# Fitting a helical minibinder to the Gcv operon activator

Oily side chains gain from being buried, but polar groups pay for leaving water unless they find a new partner. This site on the Gcv operon activator, from Alphaproteobacteria, has both: helices bearing aromatic and aliphatic residues lie beside a strand with backbone groups available for hydrogen bonding. A binder has to accommodate the two together.

Target sequence: MRHNDIQLARLRPFEAAARLESFTRAAEELGLTQTAVSRQIGQLEEELGLRLFERRNRAVFLTEEGRRLGQVAGDALAAIRAEVAAIRGSRDPDTVVLRCQLCEAFYWLMPRLSDFHANHPEVQLQLVSALAPLTEATEPFDIALQTTGRASGSARLLFTAADSIFPVCAPSLLADHPDPISPETLGNLPLLSHRVTPQDWFDWPEWFAATGIPRPSRLRIVSFDSYPLVLQAAVTGQGVALGWKRTVSDMIADGKLRAACHQHVDRPNEISVFRGSRRSNYTAVDSLVSWLQAELT

Starting binder, 75 residues: HEAIEEEFEFLFFFLRDNINSEELMKELKELMREFRRLERDGGDEDDFDKLREKMQEFFQKILQYIFRRSRRRRR

Predicted starting complex, target first:
């Protein structure tokens, strides 16, 4: 048996750096210097004989070992914090904090939270809409939902869910066309696009490539600075947008939008659901997780 | 700051399409005016962080409105 004990004082800087994937943000959270955090992590790596982080292009990333240790350290520190709160009589065991990124929060989650609340009135749900990935969260959360591939640090993945991406438009745009249109006809219609810099959103070039549909030689692209504007333009008949099924399903059910063609791109792991570092009330958190899994799958 | 403007657009269309509350829409417009003032006057990052906090508080008001409405009627 090795006698090389882990210094427990090093776990706090490590856990914060793993969760945030940032020595600078970990230092800010802990009231330490970045140099102190980096030194503590370097000493932990030396004691373990393992690398827990990699540095690339001025960014810090977890190794697989770093992610695993970060998840365990996070769980242990969360358990200790929860017990201290219980001893102090300041526990809030029925409050559950759900962090959700903007598109899912506004188009999918909030319309459905009434059902959760009706079935679990004892659970005090607090929803945090997220502008930034999990590595930039400033407050603890129990559960988070974000697009797969966004930075998640050491957060523990619970499950993923699928989504489907297909062209949508107002029914009036296609009044003189077959129902549904062939995908080749898309070249004759304005295609609505969400402009981002850098362009890392799934957009029309990716959709044509993924479906294998030959890209029309001439495309009429109309660009907008935000996705809500793209959807509004589609609803008012200005062209065809790419819709995610979860985002547009209610608009389709209400008759504001329809699928323009049969073709779609399935992404089996488009959405990721994570466990956070906040104090655990197994019954309340399990109720939310079970509900999310039922609604997303 | 583009992220803040995008969130205001999510909030605007959500309120218009789902809530139809003049009080909440007025409050949203006041927050949007504050954002525009900060952009014009050269607000620092602390000013924008305070605005983000106000936006999160406003988001919680929307959730409470939704929960109170659902108690009166079921969807």
């Amino acid at each position: 048996m090795r006698h090389n004990d882990i210094q427990l004082a090093r776990l706090r800087p490590f856990e914060a750096a793993a969760r945030l994937e940032s020595f600078t943000r970990a230092a800010e959270e802990l009231g330490l210097t970045q140099t102190a955090v980096s030194r503590q992590i370097g000493q932990l790596e030396e004691e373990l004989g393992l690398r827990l982080f990699e540095r690339r292009n001025r960014a810090v990333f977890l190794t697989e070992e770093g992610r695993r240790l970060g998840q365990v350290a996070g769980d242990a520190l969360a358990a200790i914090r929860a017990e201290v709160a219980a001893i102090r009589g300041s526990r809030d065991p029925d409050t559950v904090v759900l962090r959700c990124q903007l598109c899912e929060a506004f188009y999918w989650l909030m319309p459905r939270l009434s059902d959760f609340h009706a079935n679990h009135p004892e659970v005090q749900l607090q929803l945090v809409s997220a502008l930034a990935p999990l590595t930039e969260a400033t407050e603890p959360f129990d559960i988070a939902l974000q697009t797969t591939g966004r930075a998640s640090g050491s957060a523990r993945l619970l499950f993923t869910a699928a989504d489907s991406i297909f062209p949508v438009c107002a029914p009036s745009l296609l009044a003189d066309h077959p129902d549904p249109i062939s995908p080749e006809t898309l070249g004759n219609l304005p295609l609505l696009s969400h402009r981002v810099t850098p362009q890392d959103w799934f957009d029309w070039p990716e959709w044509f490539a993924a479906t294998g549909i030959p890209r029309p030689s001439r495309l009429r692209i109309v660009s907008f600075d935000s996705y809500p504007l793209v959807l509004q333009a589609a609803v008012t008949g200005q062209g065809v947008a790419l819709g995610w099924k979860r985002t547009v399903s209610d608009m389709i059910a209400d008759g504001k939008l329809r699928a323009a063609c049969h073709q779609h791109v399935d992404r089996p792991n488009e959405i990721s659901v994570f466990r956070g570092s906040r104090r655990s009330n197994y019954t309340a958190v399990d109720s939310l997780v079970s509900w999310l899994q039922a609604e997303l799958t | 700051h583009e992220a803040i403007e995008e969130e205001f657009e999510f909030l605007f269309f959500f309120l218009r399409d789902n809530i139809n509350s003049e009080e909440l829409m007025k409050e949203l417009k006041e927050l949007m005016r504050e954002f525009r003032r900060l952009e014009r006057d050269g607000g620092d990052e602390d000013d924008f962080d305070k605005l983000r906090e106000k936006m999160q508080e406003f988001f919680q008001k929307i959730l409470q409105y939704i929960f109170r409405r659902s108690r009166r009627r079921r969807r």

The binder meets the target with its first and third helices, and each round alters the best design so far, the current lead. Every structure here is computed, and every verdict on binding comes from a prediction about the interface, with nothing measured.

## Round 1: F10M, F14K and R16N

All three substitutions fall in the binder's first helix. Phe10 nestles among the target's Leu102, Cys103, Phe106, Tyr107 and Pro228. Binder Phe14 lies against target Phe106 and Met110, and binder Arg16 hydrogen-bonds to target Gln232.

Carrying these substitutions, the modelled complex appears far less stable than the current lead, the starting design. The binder cannot be placed reliably, so its new contacts are unknown. Losing two rings and bringing a charge to an oily surface are plausible causes, though their effects cannot be separated.

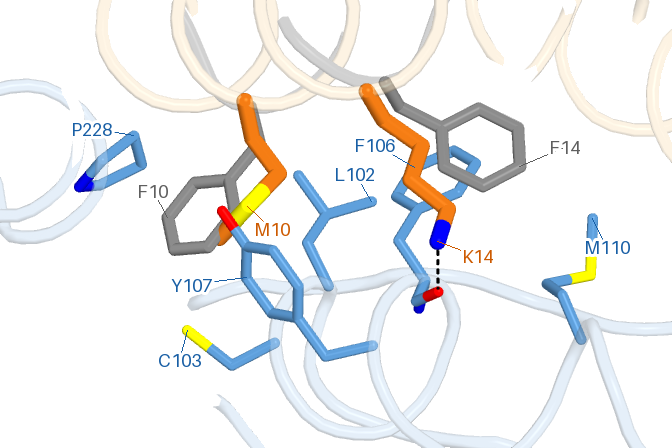
F10M and F14K beside target Leu102, Phe106, Tyr107 and Met110, with old side chains in gray, new ones in orange and target residues in blue. The close-ups each come from a single predicted structure, whose polar contacts are dashed; the description keeps to bonds found in a majority of the models.

## Round 2: F10N and Q56E

The binder's Phe10 leaves the same hydrophobic cluster, this time replaced by a small amide. On the third helix, Gln56, which hydrogen-bonds to the backbone of target Leu127 and touches Val128, becomes an acid.

Given this pair, the variant is expected to fall far short of the current lead in binding, and no trustworthy arrangement emerges. Asparagine probably fills the cluster poorly, while glutamate cannot donate a hydrogen bond as glutamine can. Either could be responsible.

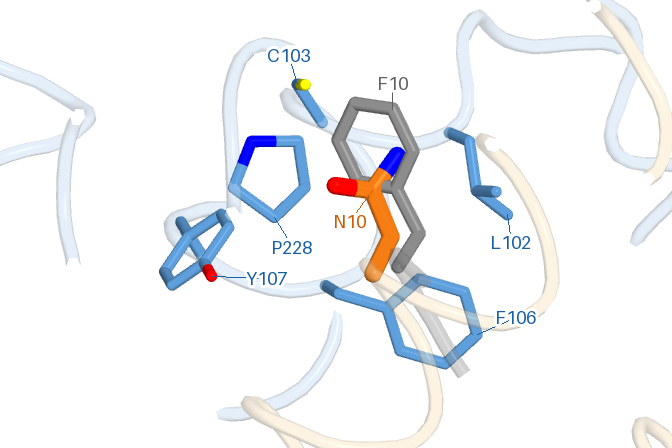
F10N with target Leu102, Cys103, Phe106, Tyr107 and Pro228.

## Round 3: F13S and R52Y

Phe13, on the binder's first helix, covers the target's Pro228, Leu229 and Gln232. Arg52, on the third, has no lasting contact with the target.

Together the substitutions are predicted to reduce affinity sharply, and the docking becomes uncertain. Suspicion falls on F13S, since serine is too small to cover that patch, but R52Y is not ruled out.

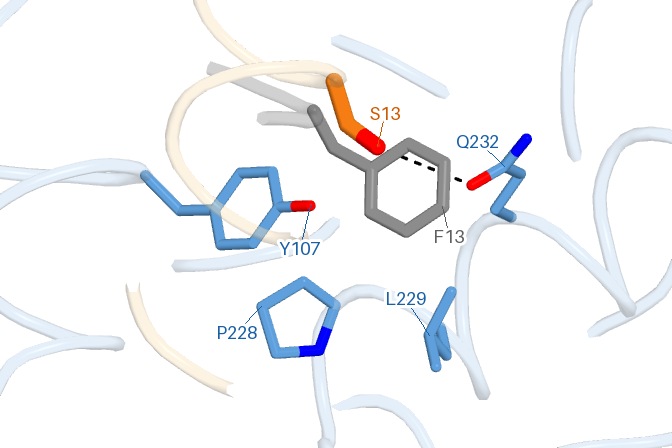
F13S with target Tyr107, Pro228, Leu229 and Gln232.

## Round 4: L63F

Leu63, on the binder's third helix, only grazes the target's Leu113 and Leu127. Here it becomes phenylalanine.

The L63F variant is predicted to engage the target less strongly than the current lead. With no dependable model of the complex, the reason is a guess: a light contact need not mean there is room for a rigid ring.

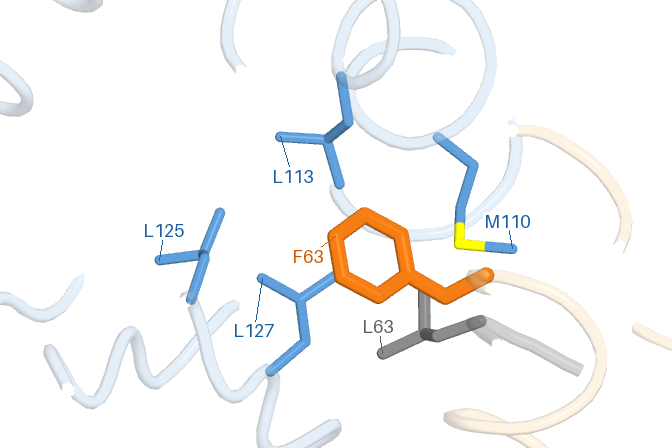
L63F with target Met110, Leu113, Leu125 and Leu127.

## Round 5: F10Y

This substitution adds a hydroxyl to the binder's Phe10, the ring surrounded by target Leu102, Cys103, Phe106, Tyr107 and Pro228.

With F10Y, the computed complex appears far more stable, and the variant becomes the current lead. Tyr10 keeps the same neighbors and shows no new hydrogen bond. Elsewhere, binder Glu9 loses touch with target Pro228, binder Gln56 with target Val128, and binder Arg71 with target His117. Keeping the ring presumably preserves the packing, but the contacts do not explain the gain.

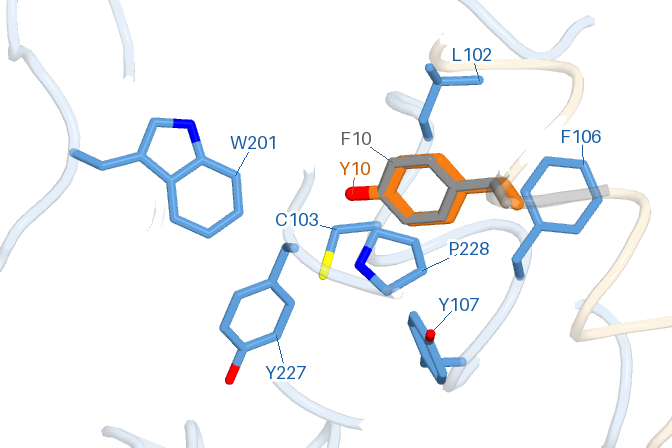
F10Y with target Leu102, Phe106, Tyr107, Trp201, Tyr227 and Pro228.

## Round 6: E5R

Glu5, early in the binder's first helix, makes no steady contact with the target. Arginine reverses its charge.

The variant is expected to roughly equal the current lead in binding, so E5R is not kept. Arg5 finds no partner either, which probably explains the indifference, although binder Arg71 regains its hydrogen bond to target His117.

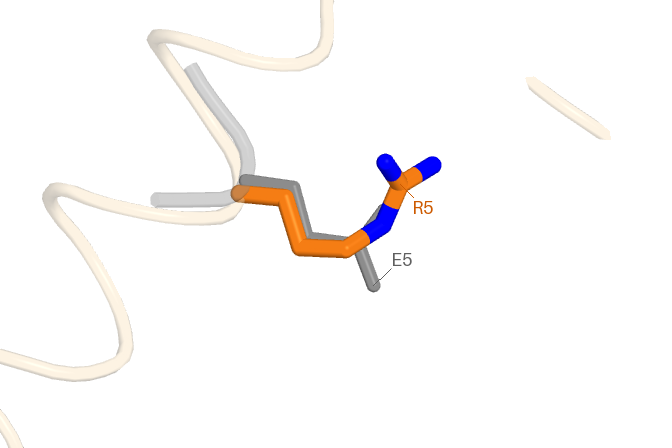
E5R, with no target residue close enough to be drawn.

## Round 7: E7K and I66L

Glu7, on the binder's first helix, rests on target Leu102 and hydrogen-bonds to Ser129. Ile66, on the third, packs against target Met110.

The pair is predicted to enhance affinity, and both substitutions join the current lead. Lys7 keeps the old contacts and adds a hydrogen bond to the backbone of target Ser129. Leu66 stays on Met110, and its own backbone hydrogen-bonds to target Ser114. Binder Gln60 and Phe67 reach target Gln126 and Ser114, respectively, and the Arg71 bond to target His117 returns.

Lysine can donate to a backbone carbonyl, and leucine suits a helix better than isoleucine. Either might help.

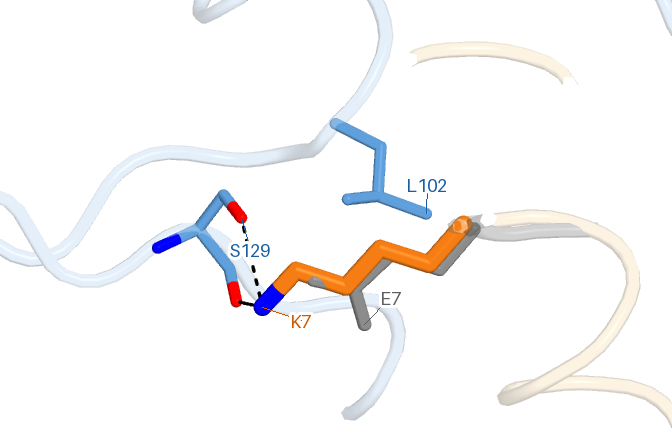
E7K with target Leu102 and Ser129.

## Round 8: E9I, L11T and F59I

On the binder's first helix, Glu9 hydrogen-bonds to target Ser226 and touches Leu229, while Leu11 leans on target Phe106. On the third, Phe59 spans the target's Phe106, Met110, Leu127, Val128 and Ser129.

This variant is modelled as engaging the target more strongly and becomes the current lead. Ile9 packs on target Ser226 and Pro228, while Thr11 and Ile59 each touch just Phe106. Binder Glu6 now hydrogen-bonds to target Ser226, and binder Gln60 to the backbone of target Leu125. Lys7 retains only its backbone-directed bond to target Ser129.

Isoleucine may suit the nonpolar proline ring better than glutamate, and less bulk at position 59 may let the helix settle. No substitution can be credited individually.

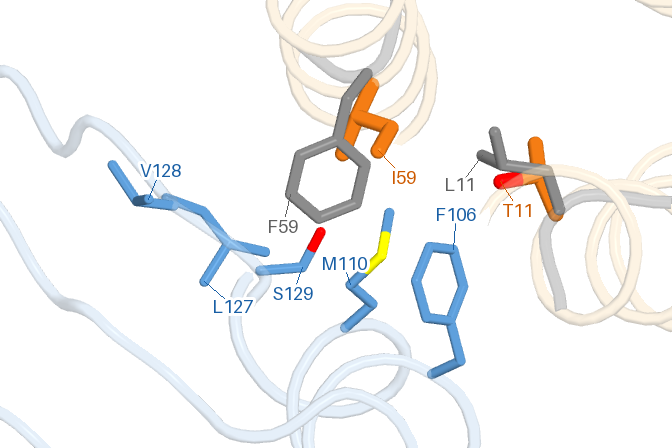
F59I and L11T with target Phe106, Met110, Leu127, Val128 and Ser129.

## Round 9: K7M, N18Y and Q64Y

The binder's Lys7 touches target Leu102 and bonds to the Ser129 backbone. Asn18 on the first helix and Gln64 on the third have no regular partners on the target.

Carrying all three substitutions, the predicted complex appears about as stable as the current lead, which stays. Met7 keeps Leu102 but gives up the hydrogen bond, Tyr18 meets target Pro111, and Tyr64 brushes target Leu125. Binder Gln56 shifts its backbone partner from target Leu127 to Ser129, and binder Ile59 reaches target Met110. Gains and losses may cancel, or all may be minor.

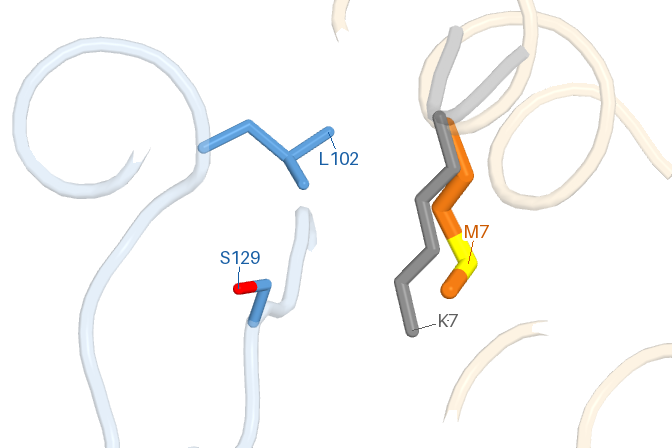
K7M with target Leu102 and Ser129.

## Round 10: L66V and F67R

Late in the binder's third helix, Leu66 contacts target Met110 and Ser114. Phe67 lies across the target's Leu113, Ser114 and His117.

Given these substitutions, the variant is expected to fall short of the current lead in binding. Val66 touches target Leu113 instead of its former partners. Arg67 keeps His117, touches target Gln124 and hydrogen-bonds to the backbone of target Val123. The binder also loses the bonds from Gln60 to target Leu125 and from Arg71 to target His117. The new polar contact seemingly cannot repay the disruption, whichever substitution causes it.

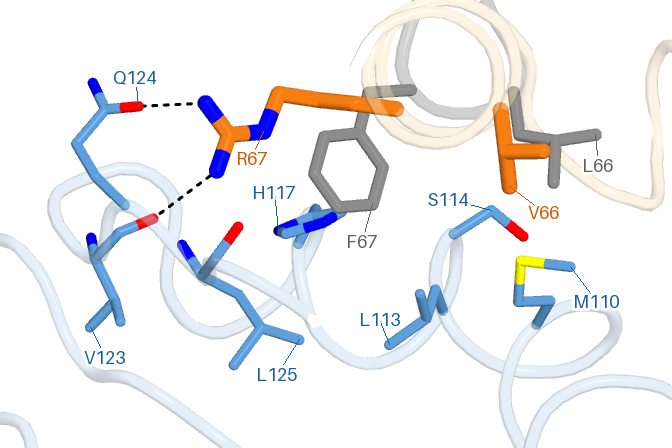
F67R and L66V with target Met110, Leu113, Ser114, His117, Val123 and Gln124.

## Round 11: I9G

The binder's Ile9 sits against target Ser226 and Pro228. Glycine removes its side chain entirely.

I9G is predicted to be an affinity-reducing substitution and is dropped. Gly9 hardly reaches Pro228, and binder Glu6 trades its hydrogen bond with target Ser226 for contact with Leu102. Lost packing is a likely cause, and glycine's flexibility may also loosen the helix.

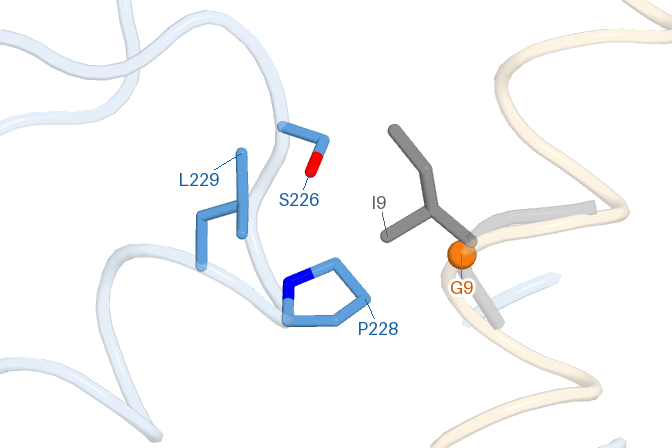
I9G with target Ser226, Pro228 and Leu229.

## Round 12: E2Y and E5R

Glu2 and Glu5 lie at the start of the binder's first helix, and neither holds on to the target.

The variant is predicted to engage the target about as strongly as the current lead, which is retained. Tyr2 packs on target Leu131 and hydrogen-bonds to the Asp225 backbone, and Arg5 forms a salt bridge with the same aspartate. Binder Ile9 slips off target Ser226. At this exposed edge, competition from water may leave the new contacts worth little.

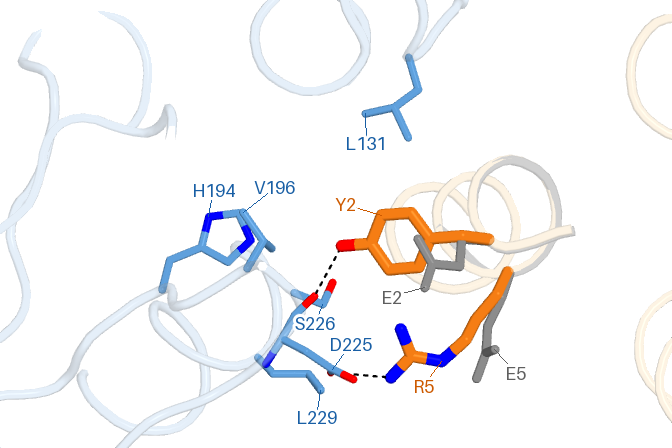
E2Y and E5R with target Leu131, His194, Asp225 and Ser226.

## Round 13: E5R

The binder's Glu5, still without a target partner, again becomes arginine alone, now in a lead that includes the substitutions of rounds 7 and 8.

The modelled complex appears about as stable as the current lead, and nothing is carried forward. Arg5 makes no persistent contact, suggesting that its salt bridge in round 12 depends on Tyr2 or forms only loosely.

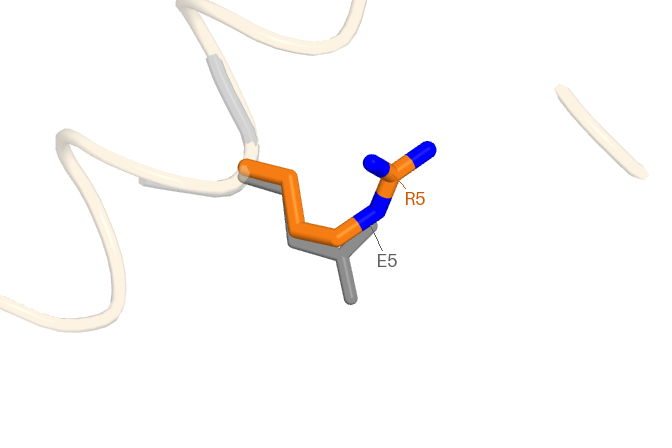
E5R, shown without target residues because none is near enough.

## Round 14: E2Y and Q64Y

Tyrosines replace Glu2 on the binder's first helix and Gln64 on its third, neither of which consistently touches the target.

This variant is expected to bind about as well as the current lead and is set aside. Tyr2 again meets target Leu131 and the Asp225 backbone, while Tyr64 skims target Leu125. Binder Ile59 gains target Met110, but binder Arg71 loses its bond to target His117. The added rings may bury too little surface to matter.

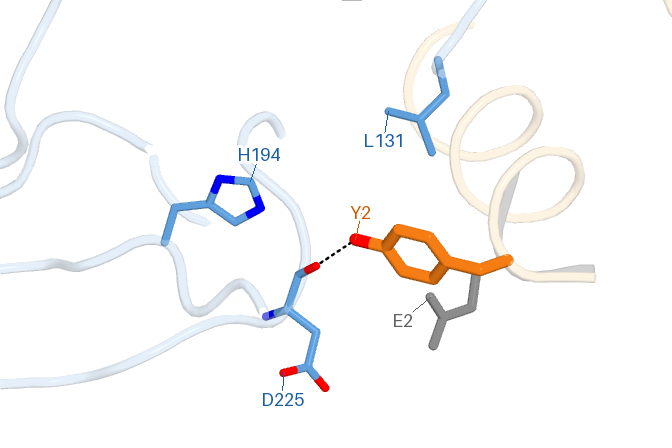
E2Y with target Leu131, His194 and Asp225.

## Round 15: N18Y

Asn18, on the binder's first helix, has no stable target contact. This time it changes to tyrosine alone.

N18Y is predicted to be roughly affinity-neutral, leaving the current lead in place. Tyr18 packs on target Pro111 and hydrogen-bonds to its backbone. These contacts look favorable, but perhaps only replace what water already provides.

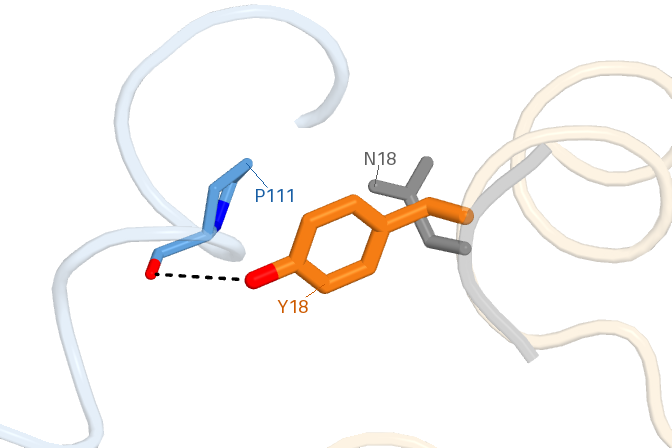
N18Y with target Pro111.

## The final design

The best design overall comes from round 8 and carries E7K, E9I, F10Y, L11T, F59I and I66L. It is predicted to bind far better than the start, with a confidently modelled interface.

Final sequence: HEAIEEKFIYTFFFLRDNINSEELMKELKELMREFRRLERDGGDEDDFDKLREKMQEFIQKILQYLFRRSRRRRR

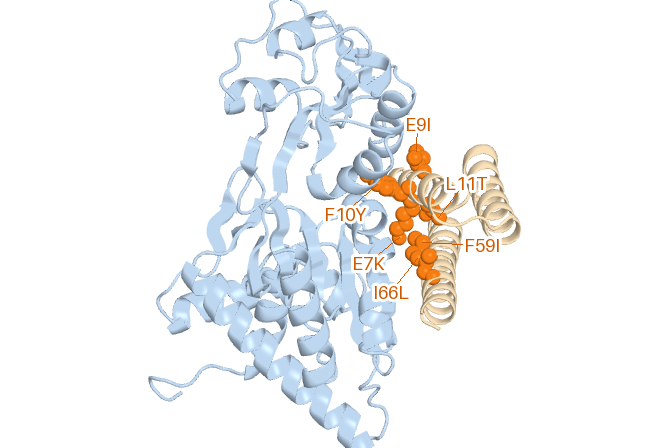
The whole final complex, with the target in pale blue, the binder in pale orange and side chains that differ from the start as orange spheres.

## What this target wants

The predictions favor an aromatic ring at binder position 10, especially tyrosine, among the target's Leu102, Cys103, Phe106, Tyr107 and Pro228. They favor keeping binder Phe13, Phe14 and Phe67 over neighboring hydrophobic patches, though these are only ever replaced alongside other residues. Position 9 prefers isoleucine to glycine against target Pro228, and position 63 prefers leucine to phenylalanine. Thr11, Ile59 and Leu66 fit around target Phe106 and Met110, with their separate contributions unresolved.

Around that core, the favored design uses Lys7, Gln56 and Gln60 to hydrogen-bond to the target's strand backbone, although Lys7 appears replaceable. Binder Glu6, Arg16 and Arg71 bond to target Ser226, Gln232 and His117, respectively, and binder Arg74 pairs with target Asp115.

The predictions discourage swapping the interface rings for small or charged residues, enlarging position 63 to a ring, or stripping position 9. They offer little reward for the tyrosines and arginine tried at binder positions 2, 5, 18 and 64, even when these make new contacts.